Our target is a lipocalin-like domain-containing protein from Bacteroidales. The site we are looking at is mostly beta strand, bordered by loops and a short stretch of helix, and it mixes hydrophobic side chains with polar groups.

Here is the target sequence: MKKIPTTGALLLLLWSCGGMSRQAKEIAGDYYNVQLSSELPVLELKKDGTSVVRNIAPDVLVMEVDGTWEIQGDSLIIVNDLNRKRLKGDTAIAGDIAPRIARKISSHDAHSITLSKDNIDYMYIRHHKESEK

And here is the starting design, a helical minibinder of 78 residues: QKKKKIYLAFFFLHQLYQQMSGPREFKEAFNKILEQIEELAEDIETIDEEEFEKKIEKIMKELDEMKEKYEKKEKEKQ

This is the structural model for those sequences.
């Protein structure tokens, strides 16, 4: 039995940890729910692996939470740090924030991403670098 | 005032989506509510105030009912 224990294991770990590969770099970006806000993204998926998840009721409440994200297979995984949650506005309407969000990426392109859970799809609009008025 | 209520309906629907871990049986209800909010938002400039209040109240009730059913189902899975 041939064994390449140390070098082979390291290469496999590097290959397995390539979650910030080309696919993750394509997904990284700012994503908006334009029915809520064109000014503030509901998902920030940053190239350093950190994230911000928001929900926005304009002029009423902004909820946001910092976390980390990665791509696992065909799915976006976000782990929220509930110690880094921020609420601004009317906190009476704020619900709980899920500590972990897992959604299948059913499609994506330069302009949008569609996230799916149990065949419920939600499309978010992507802004590149320039914010618009 | 109508716009604020529409934004709140979208907010609660999106909040529920962000919370759901296994919403399969809610797919039809979720999409129906989303369509109802979108249609009401498109009619916002022309719809009679009393009819608007009736529709938004129904939407908010359906959202609350879906949230309650989801929470009950999640407890039963524990």
């Amino acid at each position: 039995m041939k064994k390449i224990p140390t070098t082979g294991a390291l290469l496999l770990l590097l290959w397995s940890c390539g979650g910030m590969s080309r696919q993750a770099k394509e997904i990284a970006g700012d994503y908006y729910n334009v029915q809520l806000s064109s000014e503030l993204p509901v998902l920030e998926l940053k190239k350093d692996g950190t994230s911000v998840v928001r929900n926005i009721a304009p002029d009423v409440l902004v909820m946001e939470v910092d976390g980390t994200w990665e791509i696992q297979g065909d799915s976006l995984i976000i782990v929220n740090d509930l110690n880094r949650k921020r609420l601004k506005g009317d906190t009476a309407i704020a619900g709980d924030i899920a500590p972990r969000i897992a959604r299948k990426i059913s499609s994506h392109d330069a302009h949008s991403i569609t996230l799916s859970k149990d065949n419920i799809d939600y499309m978010y609009i992507r802004h590149h670098k320039e914010s618009e008025k | 005032q109508k716009k604020k209520k529409i934004y709140l309906a979208f907010f609660f629907l999106h909040q529920l989506y962000q919370q759901m871990s296994g919403p399969r049986e809610f797919k039809e209800a979720f999409n129906k509510i989303l369509e109802q909010i979108e249609e009401l938002a498109e009619d916002i400039e022309t719809i009679d105030e009393e009819e608007f209040e009736k529709k938004i109240e129904k939407i908010m009730k359906e959202l609350d009912e879906m949230k309650e059913k989801y929470e009950k189902k999640e407890k039963e899975k524990q």

All the structures and binding effects we will see come from computation, and none has been measured.

The binder's first helix lays Phe11, His14 and Tyr17 against the target's strands, while its second helix reaches the target's turn around Asp118 and Ile120. We compare each mutant with the reference, the best design so far, beginning with this one.

## Mutant 1

We start with F10T+H14V, and the predicted hold on the target is much looser. The binder's His14 packs against target Leu36, Val42 and Tyr122 and hydrogen bonds to Asn55 and Tyr124. Valine is shorter, has no polar group and only grazes the surface. Thr10 also gives up phenylalanine's contacts with target Gln35 and Leu36, so either loss could contribute.

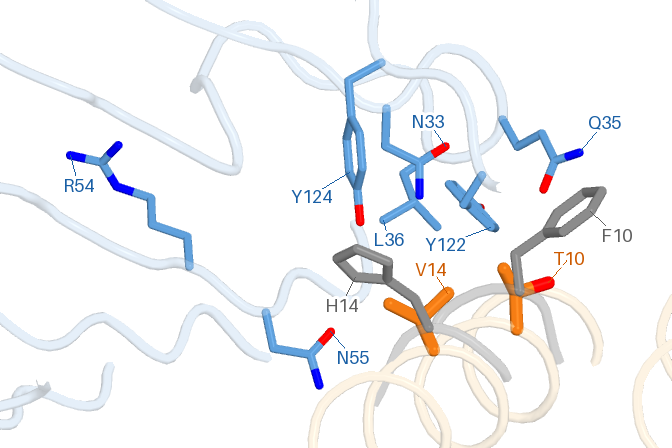
H14V and F10T near target Gln35, Leu36, Asn55 and Tyr124, with old side chains in gray, new ones in orange and target residues in blue. Dashes in these pictures mark polar contacts in a single prediction; the description keeps to bonds found in a majority of the models.

## Mutant 2

Y7W+F12Y+Y17N is likely a major setback, with no reliable bound structure predicted. In the reference, binder Tyr7 rests on target Pro58, Phe12 on Ile93, and Tyr17 against Arg103, Ile120 and Tyr122. Asparagine probably cannot replace that last ring, but we cannot separate the three substitutions.

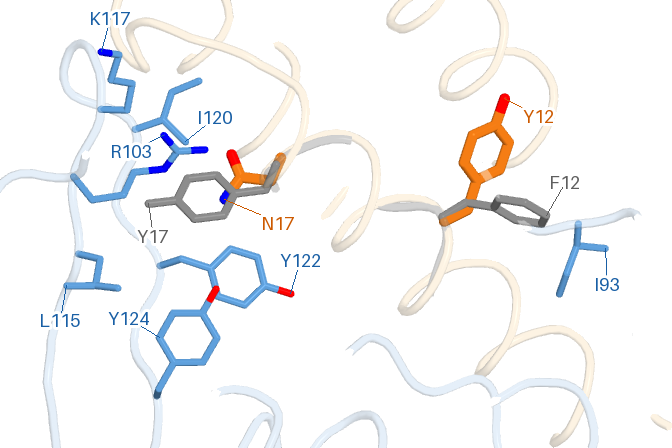
Y17N and F12Y overlaid on the reference pose, near target Ile93, Arg103, Ile120 and Tyr122.

## Mutant 3

The predicted affinity conferred by F10Y+Q15N+R24G trails that of the reference. Tyr10 keeps target Gln35 but loses Leu36, and the shorter Asn15 bonds to target Asn55 instead of the Gly95 backbone. Gly24 still reaches target Asp118 through its backbone, but arginine's salt bridge is gone. These small losses may add up.

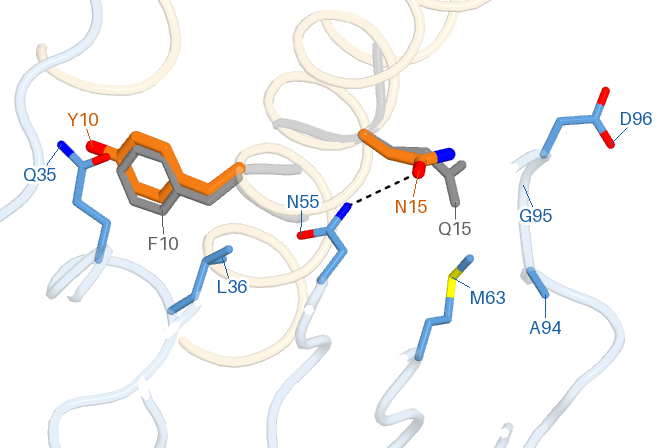
Q15N and F10Y near target Gln35, Leu36, Asn55 and Gly95.

## Mutant 4

Now take Y17D+E38L: the modelled grip is far looser, and the binder has no dependable placement. Aspartate puts a small, charged group where a ring lies against target Ile120 and Tyr122, and Leu38 cannot make glutamate's hydrogen bond to target Gln35. Both mutants with a small polar residue at 17 fare badly, which suggests this position needs bulk.

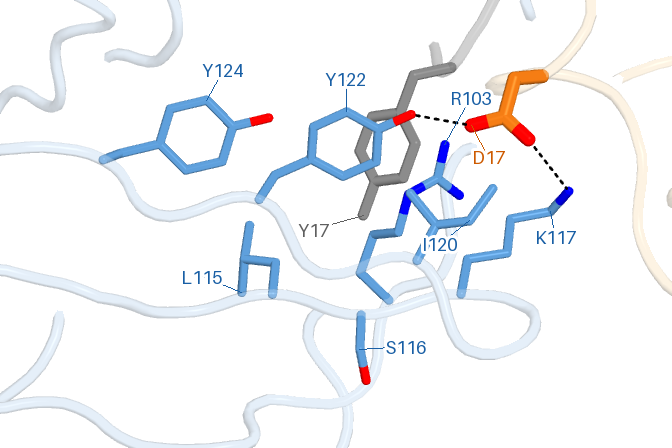
Y17D among target Arg103, Leu115, Ile120 and Tyr122.

## Mutant 5

Y17W+K27T is likely an improvement. Trp17 keeps tyrosine's packing against target Arg103, Ile120 and Tyr122, extends it to Leu115, Ser116 and Lys117, and hydrogen bonds to Tyr124. Thr27 stays on target Asn119 and Ile120 and adds a bond to the Asp118 backbone. The larger ring plausibly fills its space better, though either substitution may help. Both go into the new reference.

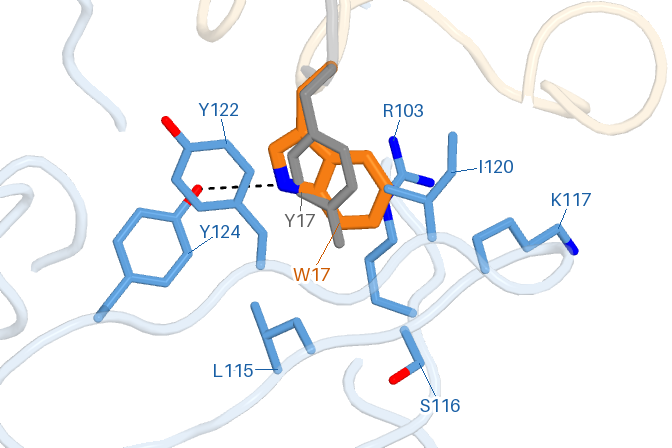
Y17W surrounded by target Arg103, Leu115, Ser116, Lys117 and Tyr124.

## Mutant 6

With Y7K+W17F+Q18L, the computed affinity falls below the reference's. Lys7 still touches target Pro58. Leu18 trades a hydrogen bond to target Asn55 for packing on Val53 and Asn55. Phe17 no longer reaches target Ser116 or Lys117 and cannot hydrogen bond to Tyr124, so the smaller ring is a reasonable suspect.

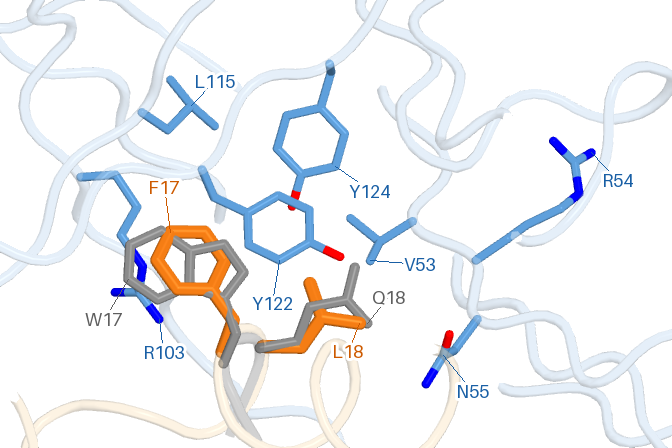
W17F and Q18L near target Val53, Asn55, Arg103 and Tyr124.

## Mutant 7

Next is F10V+Q18E, for which the predicted hold is looser. Val10 still touches target Gln35 and Leu36. Glu18 keeps the bond to target Asn55 and adds contacts with Ile101 and Arg103. Elsewhere, binder His14 loses target Leu36, and Gln15 loses Gly95. The substituted residues' own contacts do not explain the decline.

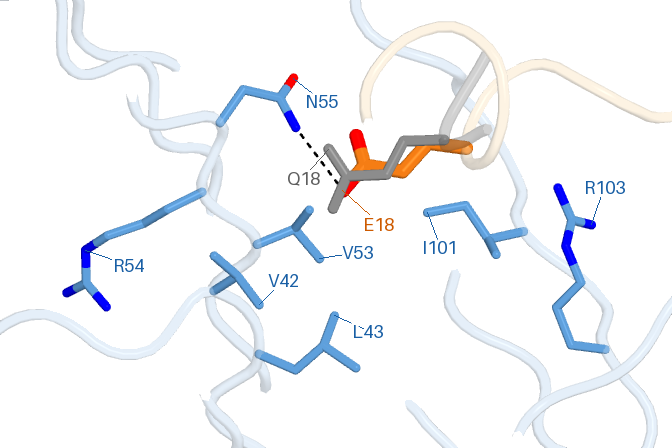
Q18E near target Val53, Asn55, Ile101 and Arg103.

## Mutant 8

F11T+M20K is probably a step back. The binder's Phe11 spreads across target Asn55, Ile56, Ala57, Leu61 and Ile93. Threonine bonds to the Ile56 backbone but packs only on Ala57, apparently a poor exchange on such a hydrophobic patch. Position 20 also moves its backbone hydrogen bond from target Arg103 to Lys117.

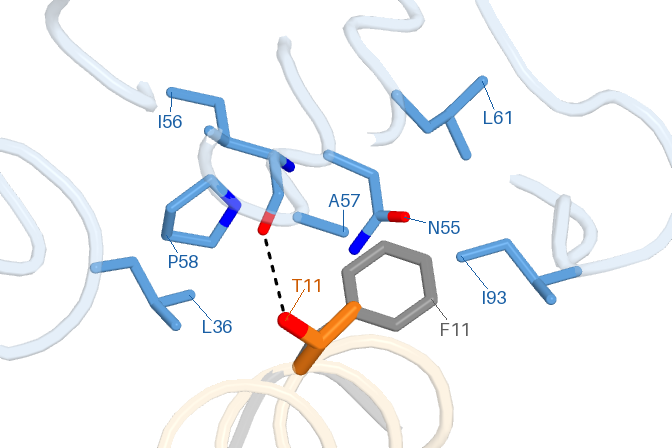
F11T beside target Asn55, Ile56, Ala57, Leu61 and Ile93.

## Mutant 9

The affinity expected from W17F+Q19L is lower than the reference's. Again Phe17 lacks tryptophan's reach to target Ser116 and Lys117 and its bond to Tyr124. Leu19 packs on target Asp96 and Ala98 but gives up glutamine's bond to the Asp96 backbone. Seeing W17F with a different partner strengthens the case for tryptophan, without isolating it.

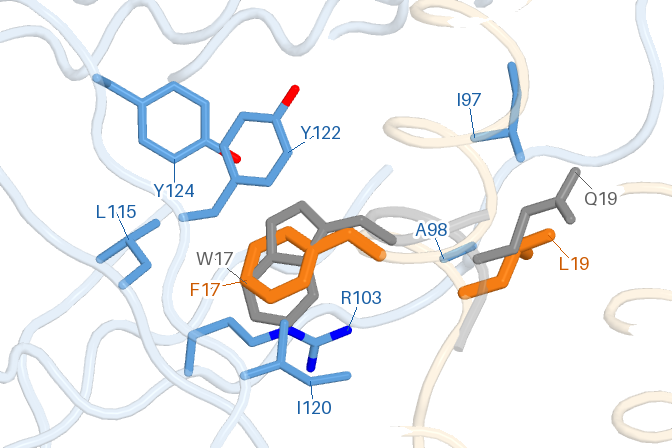
W17F and Q19L near target Ala98, Arg103, Leu115 and Tyr124.

## Mutant 10

We turn to Q19D+F30K, where the modelled hold is much looser and no trustworthy complex emerges. Asp19 would put a negative charge where glutamine meets the target's own Asp96. Lys30 would replace a ring lying on target Ile120 and Tyr122 with a flexible, charged chain. Either mismatch could be responsible.

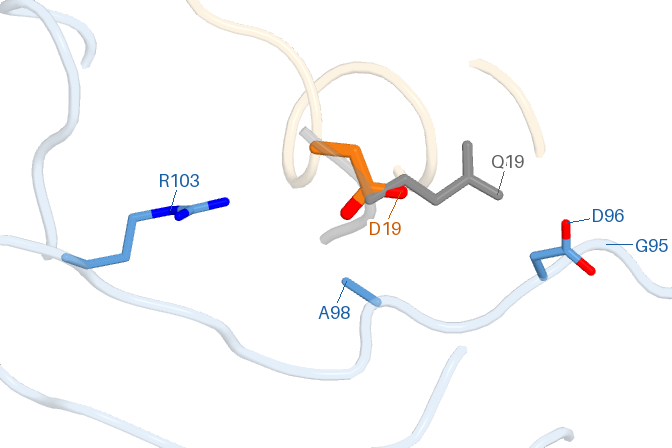
Q19D near target Gly95, Asp96, Ala98 and Arg103.

## Mutant 11

F10M+Q15R is likely a setback. Met10 keeps both of phenylalanine's partners, target Gln35 and Leu36. Arg15 packs on target Asn55 and Gly95, and bonds to the backbone of Ile93 in place of Gly95. Little is visibly lost, so the contacts leave this result unexplained.

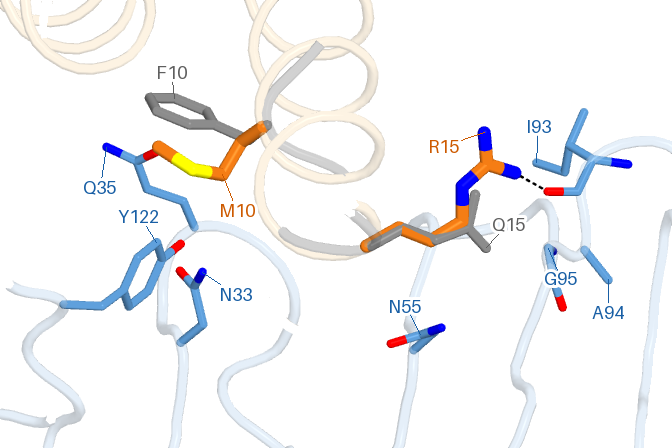
Q15R and F10M near target Gln35, Asn55, Ile93 and Gly95.

## Mutant 12

The predicted affinity of F10Y+W17F+Q18L lags far behind the reference's. Tyr10 loses target Leu36, and Phe17 gives up the same tryptophan contacts as before. Leu18 packs on target Val53 and Asn55 and forms a backbone bond with Ala98, while binder Gln19 loses its bond to Asp96. All three mutants containing W17F decline, though the contacts hardly explain why this one falls furthest.

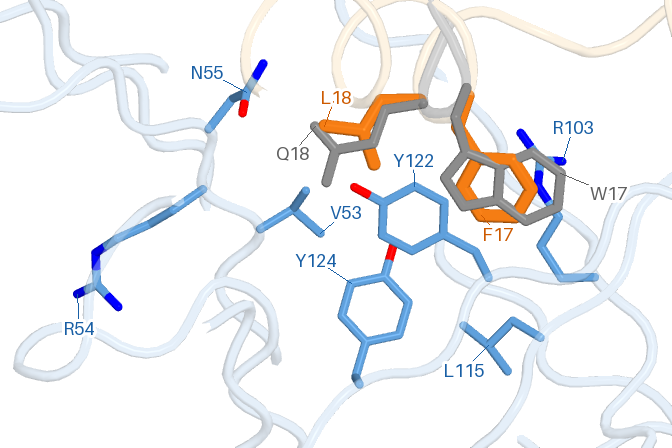
W17F and Q18L beside target Val53, Asn55, Leu115 and Tyr122.

## Mutant 13

Now consider T27K+L34R+E38D, for which the computed hold is tighter. Binder Leu34 has no stable partner, whereas Arg34 forms a salt bridge with target Asp121 and bonds to its backbone. Asp38 hydrogen bonds to target Gln35, which glutamate only brushes in the reference. Lys27 keeps just target Ile120, so the gain plausibly comes from the new polar contacts. We carry all three substitutions forward.

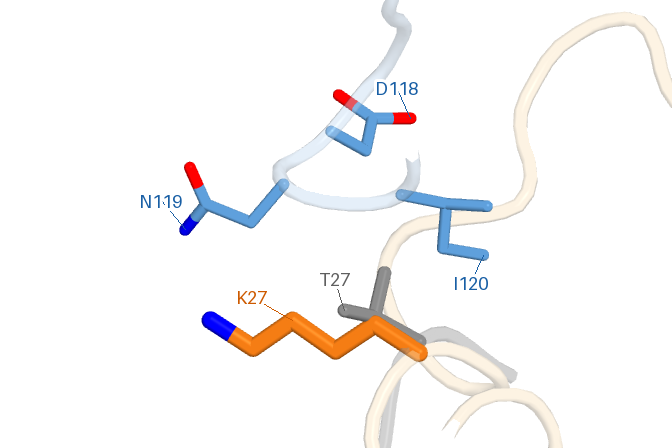
T27K beside target Asp118, Asn119 and Ile120.

## Mutant 14

F10Y+Q15W+R24S is likely a wash. Tyr10 touches target Gln35, as phenylalanine does here. Trp15 packs on target Gly95 and shifts its hydrogen bond to the Asp96 backbone. Ser24 loses the salt bridge to target Asp118 but keeps the packing and backbone bond. That bridge may be dispensable, or its loss may be offset. The reference stays.

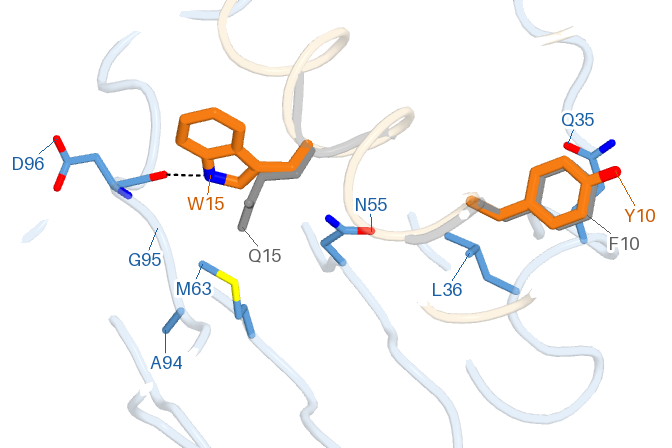
Q15W and F10Y near target Gln35, Leu36, Gly95 and Asp96.

## Mutant 15

The modelled affinity conferred by H14N+M20Y is far below the reference's. Asn14 touches only target Asn55, losing histidine's two hydrogen bonds and its packing on Leu36, Val42, Tyr122 and Tyr124. Tyr20 moves its backbone bond from target Arg103 to Lys117. Alongside H14V, this suggests that position 14 needs both histidine's ring and its polar nitrogens.

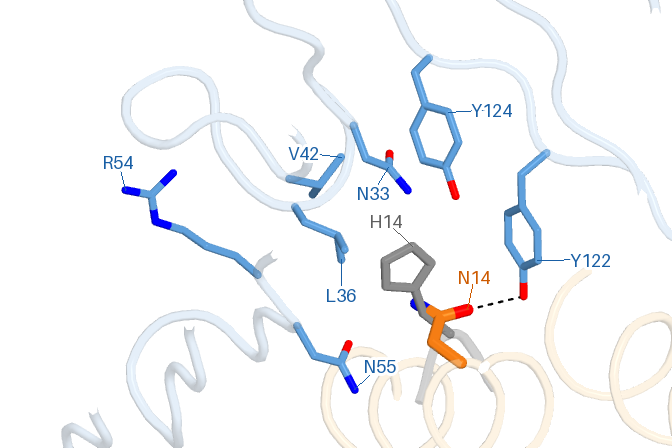
H14N among target Leu36, Val42, Asn55, Tyr122 and Tyr124.

## Mutant 16

Here we have F11Y+K27R+R34Q, and the predicted grip is much looser. Tyr11 bonds to the target's Ile93 backbone but loses Leu61, Met63 and the backbone bond to Asn55, so a hydroxyl may sit poorly on this patch. Gln34 gives up both interactions with target Asp121. Arg27 keeps target Ile120 and adds Asn119, making it the least obvious culprit.

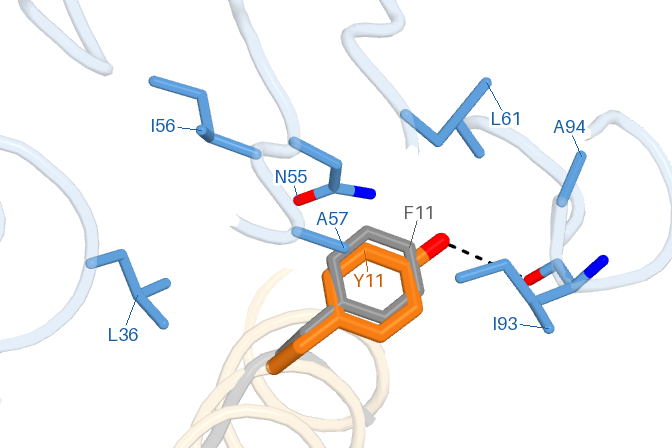
F11Y near target Asn55, Ile56, Ala57, Leu61 and Ile93.

## Mutant 17

L8F+M20L is likely a large step back. Phe8 packs on target Val60 and Ile93, which leucine only skims. Leu20 keeps the backbone bond to target Arg103 and adds packing on Lys117. These added contacts offer no explanation. Every mutant replacing Met20 declines, though always with a second substitution present.

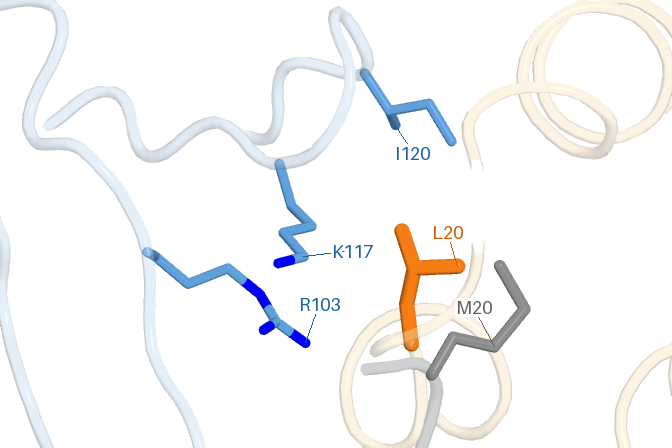
M20L near target Arg103, Lys117 and Ile120.

## Mutant 18

The predicted affinity conferred by Q18L+P23F exceeds that of the reference. Leu18 exchanges glutamine's bond to the target's Arg54 backbone for packing on Val53 and Asn55 and a backbone bond with Ala98. Phe23 keeps proline's contacts with target Lys117, Asp118 and Ile120, and adds a backbone bond to Asp118. Binder Glu71 comes close to the like-charged target Asp96, a possible cost.

Both substitutions enter the reference. The earlier declines with Q18L included W17F, so leucine need not have caused them, although we cannot credit it alone here.

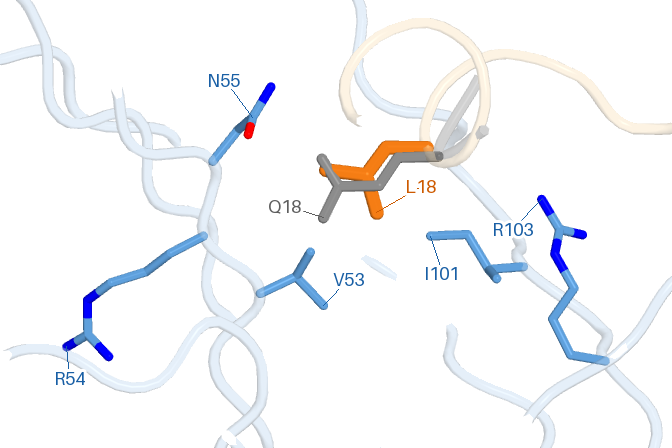
Q18L near target Val53, Arg54, Asn55 and Ile101.

## Mutant 19

Next comes F12D+F23Y+K27N, whose computed hold is looser. Asp12 loses phenylalanine's packing on target Ile93. Tyr23 barely reaches target Asp118 and leaves Lys117 and Ile120. Asn27 keeps target Ile120 and bonds to the Asp118 backbone. The lost packing at 12 and 23 probably outweighs that bond, and the reference stands.

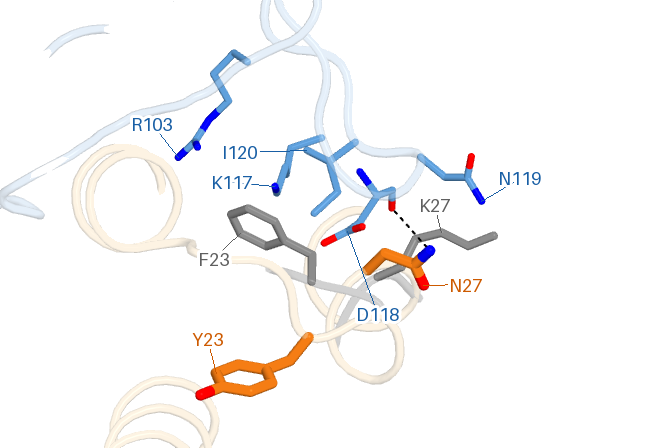
F23Y and K27N near target Lys117, Asp118, Asn119 and Ile120.

## What this target wants

The best design overall is mutant 18: QKKKKIYLAFFFLHQLWLQMSGFREFKEAFNKIREQIDELAEDIETIDEEEFEKKIEKIMKELDEMKEKYEKKEKEKQ

It differs from the start by Y17W+Q18L+P23F+L34R+E38D, with position 27 back at lysine. Its interface is confidently modelled, and its predicted binding is far better than the starting design's.

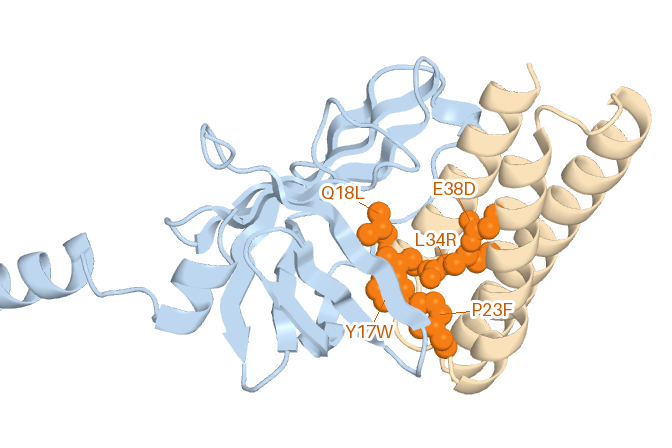
The whole final complex, with the target in pale blue, the binder in pale orange and side chains that differ from the start as orange spheres.

Substitutions always came in groups, so our preferences for single positions are inferences. The predictions favor three rings on the binder's first helix. Phe11 covers the hydrophobic patch around target Ile56, Met63 and Ile93. His14 packs closely while bonding to target Asn55 and Tyr124. Trp17 fills the space bounded by target Arg103, Leu115, Lys117 and Tyr122.

Around those rings, the predictions favor hydrophobic side chains on the binder: Phe12 against target Ile93, Leu18 against Val53, and Phe23 and Phe30 against Ile120. At the edges they favor polar partners, with binder Arg34 bonding to target Asp121 and Asp38 to Gln35. Binder position 27 appears more forgiving, and keeping Phe10 and Met20 is the cautious choice.

They argue against smaller side chains at binder positions 11, 14 and 17, hydroxyls on the rings at 11 and 23, charges in place of Phe12 or Phe30, and an acid at 19 facing target Asp96. Extra contacts alone do not ensure better predicted binding, so the designs favored are those that add packing and polar partners while keeping the central rings seated.